# Review of a minibinder against an HxlR-family transcriptional regulator

The target was an HxlR-family transcriptional regulator from Gammaproteobacteria.

Target sequence, possibly a single domain: MKWNEVDRLPCSVARAQAVVGDRWTMLILRSAFLRVRRFEDFQKQIGLTRHRLADRLSRLVAQGVLEKQAYQDRPPRYEYRLTEKGMELYPVLMALVAWGDKWADEGDGPPLLFKHQRCNHEFHAVLSCSHCGEAVKPREVTPLIGPGLRAQAQKIQAQGRRSRRKAS

Starting binder sequence: MNIFERYDFTDEDLDRLDEIFEASGGDPELAFDRYADYLYNEKGIRGLSKEELREDYERTYGPLFYDDPRFYQ

Here is the predicted structure of the unmutated complex.
């Protein structure tokens, strides 16, 4: 596989950024994890204008990260709640919190502390290996070409062969 | 695909919509008249009535009038 063929291959980070890459989206998710559910309460915590916030909430609903639930029928009133897909963003949020508390502290310490209910201790997010449970550090990782990358490389090579035959 | 996805509204467009709705003083008919005028004249949307634009807006953002206390009595 040539390096110029790798440029057109899928990126898991880019895929996630299509959902959470907007700066206000992670703040909306933070508020949702703190059990904020109503439009007015999101707006108070984040400070976005009405239509900017409504746009982001609508996109998160369309992407299946939030769901919009009626809690009153007359007049209809709605809450936004995390889905199972949305709840799986918690490790991403907690990694941002850990990094922000360490490197972007404005001098007053963490705005919030988090207690793990099972062990009753304050905690911060750590990246753990799914196989052995130990902490993962970036210098201890070997990246490998996965099946998704191989499949897309084969599709690009087949398209390139068809294009060269037609041009010839 | 709704009109907001089809026409790729920017944050500047969304801020402009806030200005239009605020200037309408809690009158939803005036707000949607002005909303439609903005879409026709500034975004170049064609072939949709004001009723269709209202339905698409409410499908997209939900009934903002129900969640915004300025639009409840």
């Amino acid at each position: 596989m040539k390096w110029n063929e790798v440029d057109r291959l899928p990126c898991s980070v880019a895929r996630a950024q299509a959902v959470v890459g907007d700066r206000w989206t992670m703040l909306i998710l933070r508020s949702a994890f703190l059990r904020v559910r109503r439009f007015e309460d999101f707006q108070k915590q984040i400070g976005l204008t009405r239509h900017r916030l409504a746009d982001r909430l609508s996109r998160l609903v369309a992407q299946g990260v939030l769901e919009k639930q009626a809690y009153q029928d007359r007049p209809p009133r709605y809450e936004y709640r995390l889905t199972e897909k949305g709840m799986e963003l918690y490790p991403v949020l907690m990694a941002l919190v850990a990094w922000g508390d360490k490197w972007a502290d404005e001098g007053d310490g963490p705005p919030l502390l988090f207690k793990h209910q099972r062990c009753n201790h304050e905690f911060h997010a750590v990246l753990s290996c799914s196989h052995c449970g130990e902490a993962v550090k970036p210098r201890e990782v070997t990246p490998l070409i996965g099946p998704g990358l191989r499949a897309q490389a084969q599709k690009i090579q087949a398209q390139g062969r068809r294009s060269r035959r037609k041009a010839s | 695909m709704n009109i907001f996805e089809r026409y790729d509204f920017t944050d500047e467009d969304l801020d402009r919509l806030d200005e239009i709705f605020e200037a309408s003083g809690g009158d939803p008919e005036l707000a949607f008249d002005r909303y439609a005028d903005y879409l026709y004249n500034e975004k170049g949307i064609r072939g949709l009535s004001k009723e269709e634009l209202r339905e698409d807006y409410e499908r997209t953002y939900g009934p903002l009038f129900y969640d915004d206390p300025r639009f409840y009595q």

All structures and shifts in binding described here were predicted by a computational model, and none was measured.

## P63E

P63E, in binder helix 3, was predicted to improve binding and became the baseline. Pro63 had rested against the target's Tyr78. Glutamate kept that contact, adding a salt bridge to target Lys68 and a hydrogen bond to target Tyr80. A flexible acid probably suited these polar partners better than proline, whose ring can form neither bond.

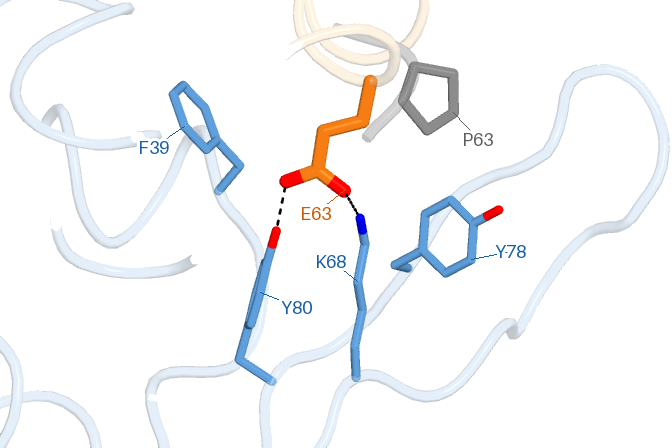
P63E near target Lys68, Tyr78 and Tyr80, with the old side chain gray, the new one orange and target residues blue. Only one of the repeated predictions is pictured each time, with dashes for its possible hydrogen bonds; some don't hold up in repeat predictions, and the text doesn't count them.

## D18K, Y57L and L64F

The mutant combining D18K, Y57L and L64F ranked far worse and was dropped. In the baseline, all three binder residues touched the target's His51, and Asp18 also formed a salt bridge with target Arg50. The model could not place the mutant reliably. Charge repulsion at Lys18, the missing Tyr57 hydroxyl and crowding by Phe64 were all possible causes.

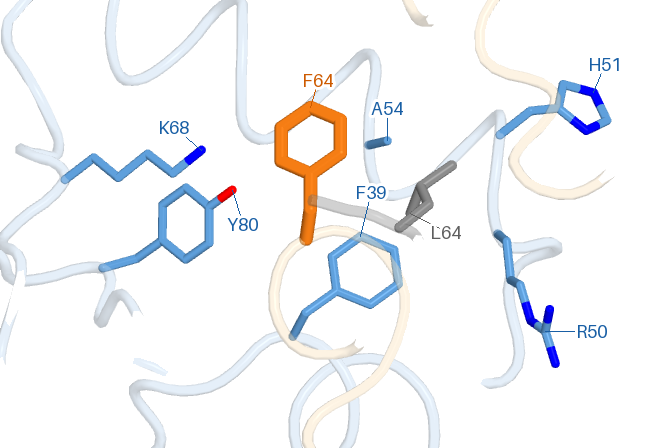
L64F among target Phe39, Arg50, His51 and Ala54.

## F4P, E63L and Y72K

Predicted affinity fell with F4P, E63L and Y72K, so the baseline stood. Binder Leu63 lay against target Phe39 but gave up glutamate's bonds to target Lys68 and Tyr80. Binder Tyr72 had contacted target Pro75 and Arg77, whereas lysine found no lasting partner. Neither did Pro4, which replaced a marginal contact. Undoing the polar bonds at position 63 plausibly contributed.

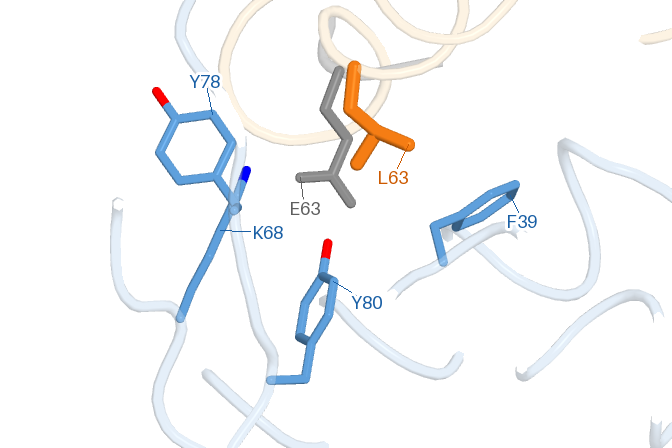
E63L beside target Phe39, Lys68, Tyr78 and Tyr80.

## D18W and Y66F

With D18W and Y66F, the design was far less likely to bind, by the model, and was discarded. No dependable structure emerged. Phenylalanine retained the ring that binder Tyr66 had laid against target Pro75 and Pro76. The likelier cause was tryptophan, which put a bulky neutral group where a small acid had bonded to target Arg50 and His51.

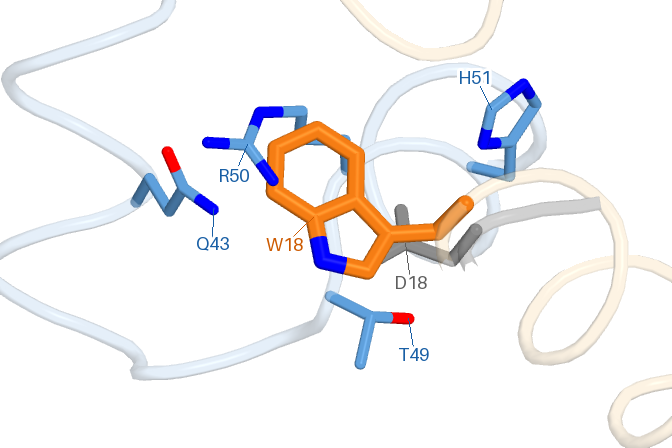
D18W overlaid on the baseline pose, near target Thr49, Arg50 and His51.

## F21Y and L64I

F21Y with L64I was superior by the score, and both changes were carried forward. Tyr21, in binder helix 1, lay against target Arg50 and His51 as phenylalanine had. Binder Ile64 kept leucine's contacts with those residues and target Ala54, while target Phe39 now met binder Glu63 instead. Binder Asp18 lost its salt bridge to Arg50. These rearrangements did not clearly explain the gain.

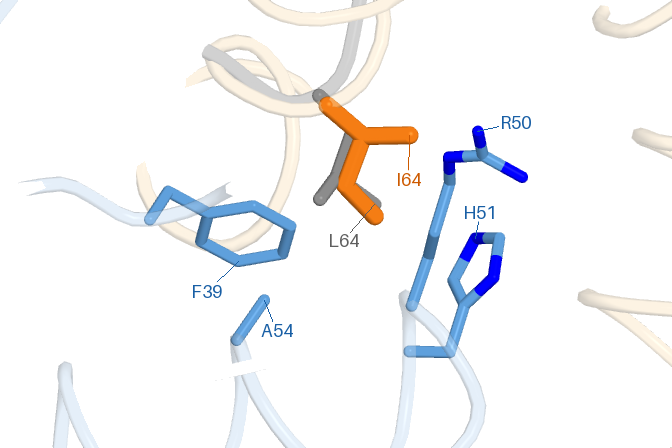
L64I with target Phe39, Arg50, His51 and Ala54.

## E22Q, Y35N, E63W and D68F

Together, E22Q, Y35N, E63W and D68F were predicted to impair binding severely, and none was kept. Binder Glu22 had paired with target Arg50, and binder Glu63 had hydrogen-bonded to target Tyr80. The other two positions only grazed the target. The mutant's placement was uncertain, but removing three acids facing a basic surface may have been costly.

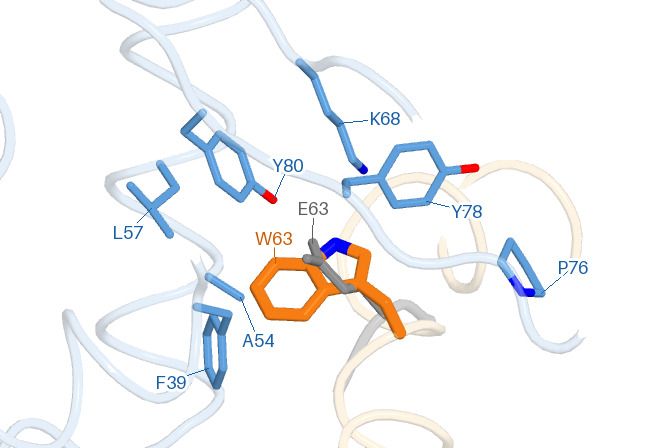
E63W near target Phe39, Lys68, Tyr78 and Tyr80.

## D11A, D15S, Y61L and D67A

Predicted affinity fell sharply with D11A, D15S, Y61L and D67A, leaving the baseline unchanged. In binder helix 1, Asp11 had formed salt bridges with target Arg52 and Arg56, and Asp15 with Arg52. Binder Tyr61 had hydrogen-bonded to target Asp55, and binder Asp67 had touched target Phe39. Without a reliable model of the complex, lost charge pairing remained only a plausible explanation.

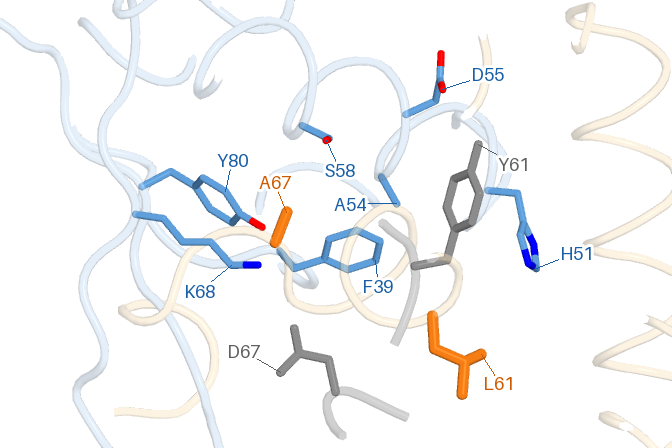
Y61L and D67A overlaid on the baseline pose, with target Phe39, His51, Ala54 and Asp55.

## L14F and Y21F

L14F with the reversion Y21F ranked far worse and was set aside. Binder Phe14 touched the same target residues as leucine: His51, Arg52 and Asp55. Binder Phe21 lost contact with target Arg50, and binder Tyr61 lost its hydrogen bond to Asp55, although new polar contacts appeared elsewhere. A rigid ring at position 14 may have disturbed the fit, but the contacts did not account for so large a drop.

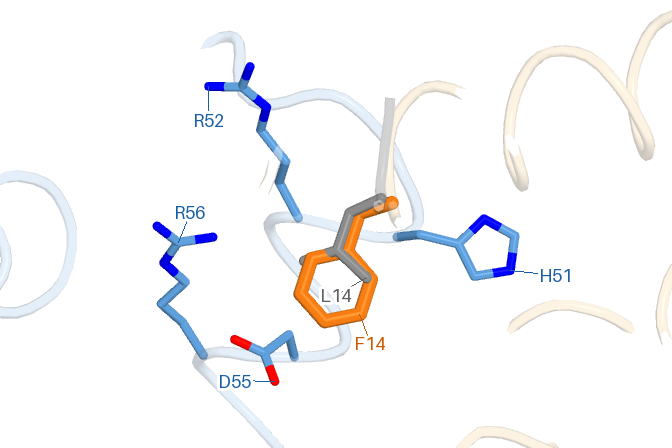
L14F beside target His51, Arg52, Asp55 and Arg56.

## L17P, Y35H, I64Y and R70L

The L17P, Y35H, I64Y and R70L mutant was far inferior by the score and went no further. Binder Pro17 still touched target His51, but proline may have distorted helix 1. Binder positions 21, 35 and 64 all lost contact with that histidine, with Tyr64 lying against target Phe39 and Ala54. Any benefit from removing binder Arg70's positive charge near target Arg50 was apparently outweighed.

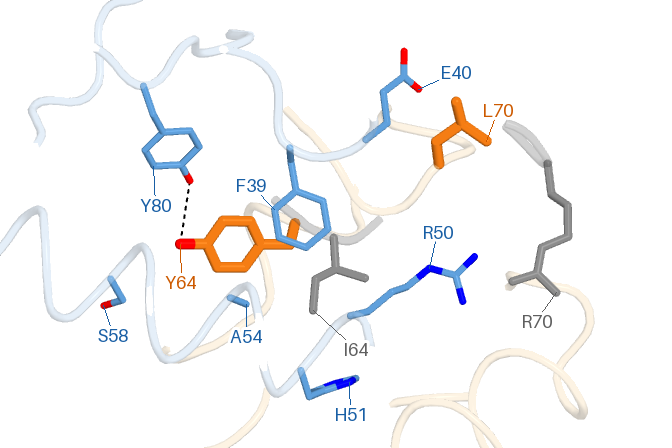
I64Y and R70L near target Phe39, Arg50, His51 and Ala54.

## D15Y and D67E

D15Y and D67E were predicted to impair binding greatly and were rejected. Tyrosine replaced binder Asp15's salt bridge to target Arg52 with only glancing contacts. Binder Glu67 still met target Phe39, but its longer side chain put negative charge near target Glu40. Both lost attraction and added repulsion could have mattered.

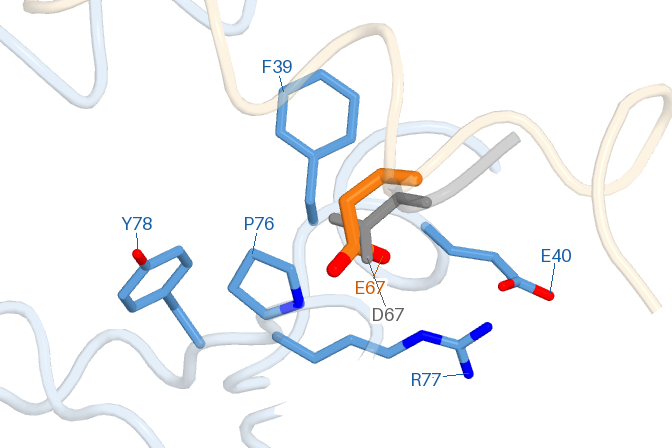
D67E near target Phe39, Glu40 and Arg77.

## Y38F, L48A and Y66P

Predicted affinity rose with Y38F, L48A and Y66P, making this mutant the baseline. Binder positions 38 and 48 had no stable target contact before or after. In the binder's C-terminal loop, Pro66 kept the backbone hydrogen bond to target Arg77 and leaned on that residue instead of target Pro75 and Pro76.

The binder also shifted, bringing its Asn2 to target Ser58 and its Phe4 against target His51 and Ala54, while helix 1 gave up contacts with target Arg50. Proline may have stiffened the loop favorably, but no change could be credited alone.

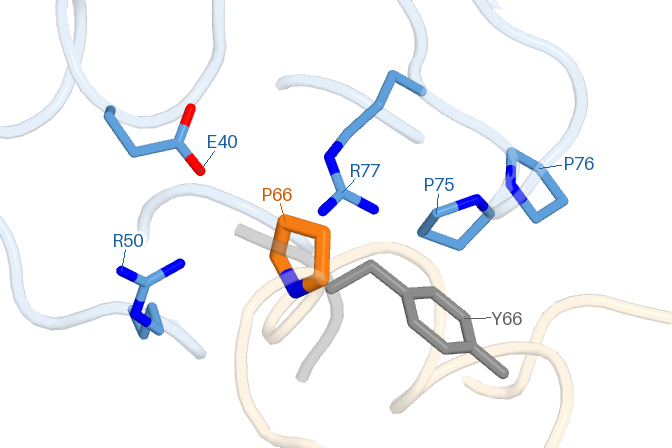
Y66P beside target Pro75, Pro76 and Arg77.

## D18N, Y61Q, I64V and P66Q

By the model, D18N, Y61Q, I64V and P66Q made binding far less likely, so the baseline was retained. Binder Asp18 had hydrogen-bonded to target Thr49 and His51, and binder Tyr61 to His51. Binder Ile64 had covered target Phe39 and Ala54. The new contacts could not be established, leaving the lost charge, the smaller valine and a looser loop at position 66 among the possible causes.

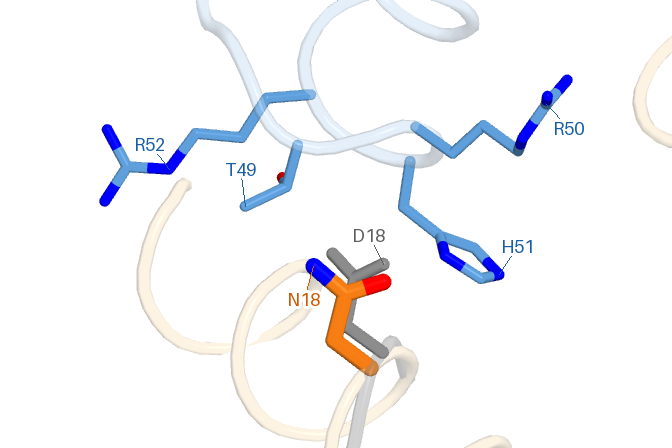
D18N overlaid on the baseline pose, with target Thr49, Arg50, His51 and Arg52.

## F4D, L14F, D15S and Y61N

The combination of F4D, L14F, D15S and Y61N ranked far worse and was not adopted. It yielded no trustworthy binding arrangement. Binder Phe4 had lain against a patch including target Asp55, which could repel an aspartate. The other changes enlarged binder Leu14 and removed side chains bonded to target Arg52 and His51. L14F and D15S had each appeared in an earlier losing mutant, though never alone.

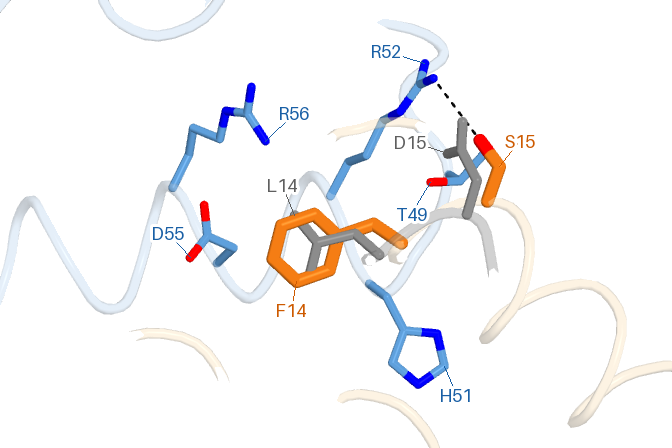
L14F and D15S near target His51, Arg52 and Asp55.

## L14M and F65N

L14M with F65N lowered predicted affinity steeply, and neither was retained. Binder Leu14 had fitted against target His51, Arg52 and Asp55, and binder Phe65 against target Arg50 and His51. The model found no convincing placement for the mutant. Small, polar asparagine probably could not replace the ring's broad surface, although flexible methionine may also have fitted poorly.

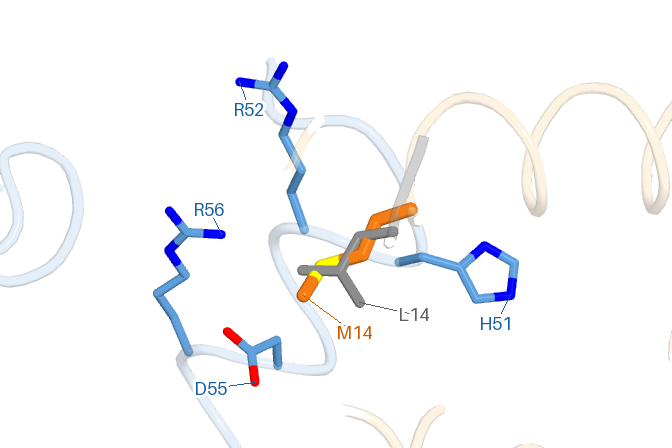
L14M among target His51, Arg52, Asp55 and Arg56.

## E5Q, P28A, Y35I and Y61A

The E5Q, P28A, Y35I and Y61A mutant ranked better and became the baseline. Binder Glu5 had lacked a stable partner, whereas glutamine hydrogen-bonded to the backbone of target Ser58 and touched target Ala62. Its amide can donate a hydrogen bond, which a charged glutamate cannot. Positions 28 and 35, in binder helix 2, stayed off the interface.

Binder Ala61 lost tyrosine's hydrogen bond to target His51, but binder Tyr57 formed one, perhaps compensating. Tyr61 was therefore dispensable in this background, and its removal need not have caused the earlier losses.

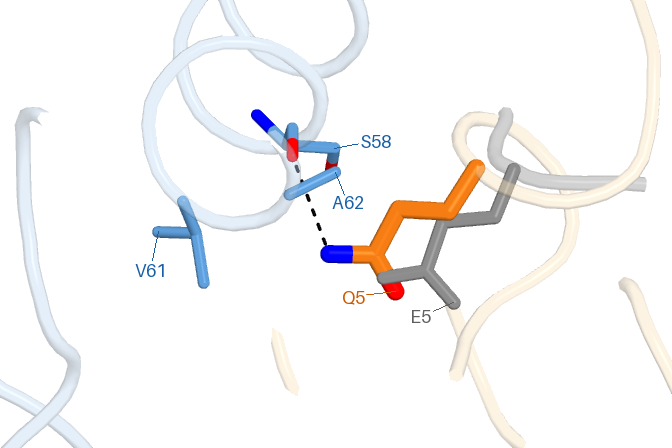
E5Q beside target Ser58, Val61 and Ala62.

## F9L and D18L

F9L plus D18L was far inferior by the score, and the baseline held. Binder Leu9 lost only phenylalanine's faint contacts with target Asp55 and Arg59. Binder Leu18 touched target Thr49 and His51 but could not reproduce aspartate's hydrogen bonds to them. As with lysine, tryptophan and asparagine here, the result suggested a preference for a small, negatively charged acceptor.

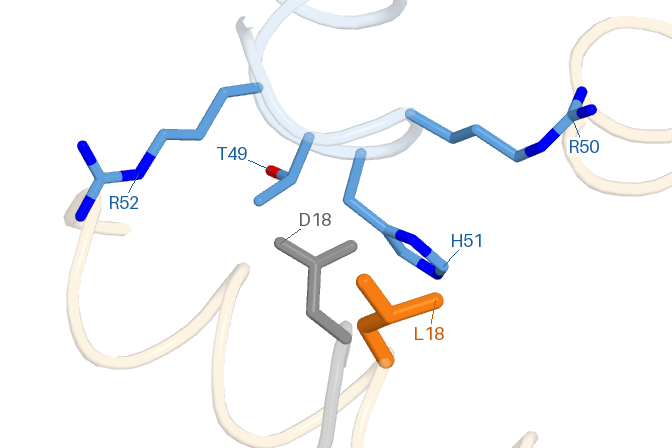
D18L near target Thr49, Arg50 and His51.

## F4I, E63D, P66A and D68P

F4I, E63D, P66A and D68P were predicted to impair binding substantially and were not kept. Binder Ile4 retained contact with target Asp55 but lost target Ala54. The shorter binder Asp63 made a backbone hydrogen bond to target Lys68 in place of a salt bridge, and binder Pro68 lost aspartate's pairing with target Arg50. Binder Ala66 met target Arg77 through its backbone instead of by packing. Weaker charge pairing and thinner packing probably both contributed.

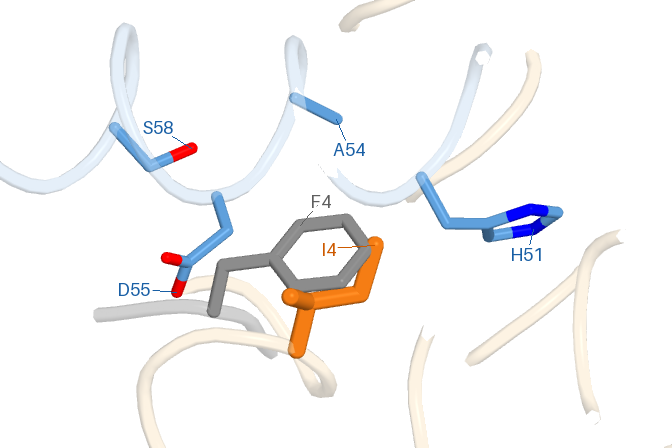
F4I with target His51, Ala54, Asp55 and Ser58.

## The resulting design

The best design was the E5Q, P28A, Y35I and Y61A mutant, which also carried P63E, F21Y, L64I, Y38F, L48A and Y66P. It ranked far better than the start, and its interface was predicted with confidence.

Final binder sequence: MNIFQRYDFTDEDLDRLDEIYEASGGDAELAFDRIADFLYNEKGIRGASKEELREDYERTAGEIFPDDPRFYQ

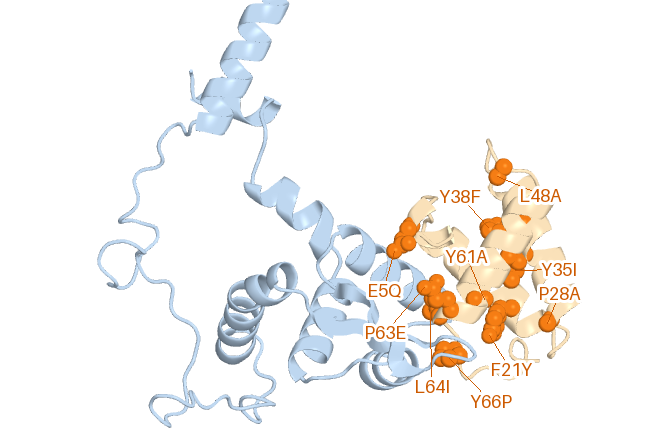
The final complex, with the target pale blue, the binder pale orange and side chains that differ from the start as orange spheres.

## What the predictions favored

The predictions favored acids facing the target's basic residues: binder Asp11 and Asp15 at target Arg52, with Asp11 also reaching Arg56, binder Asp68 at target Arg50, and binder Glu63 at target Lys68. Only P63E was tested alone, so the other preferences were inferred from contacts and grouped changes.

The target's His51 was central. Binder Asp18 and Tyr57 hydrogen-bonded to it, while the binder's aliphatic Leu14 and Leu17 and aromatic Tyr21 and Phe65 surrounded it. Nearby, a medium-sized hydrophobic residue at binder position 64 suited target Phe39 and Ala54. At the edges, binder Phe4 and Gln5 engaged the target helix from Ala54 to Ala62, and binder Pro66 met target Arg77.

The predictions argued against replacing binder Leu14, Asp15 or Asp18, since every mutant that did so ranked far worse. More tentatively, they disfavored proline within helix 1, aromatic residues at position 64, a small polar residue at 65, a shorter or hydrophobic side chain at 63, and extending an acid toward the target's Glu40.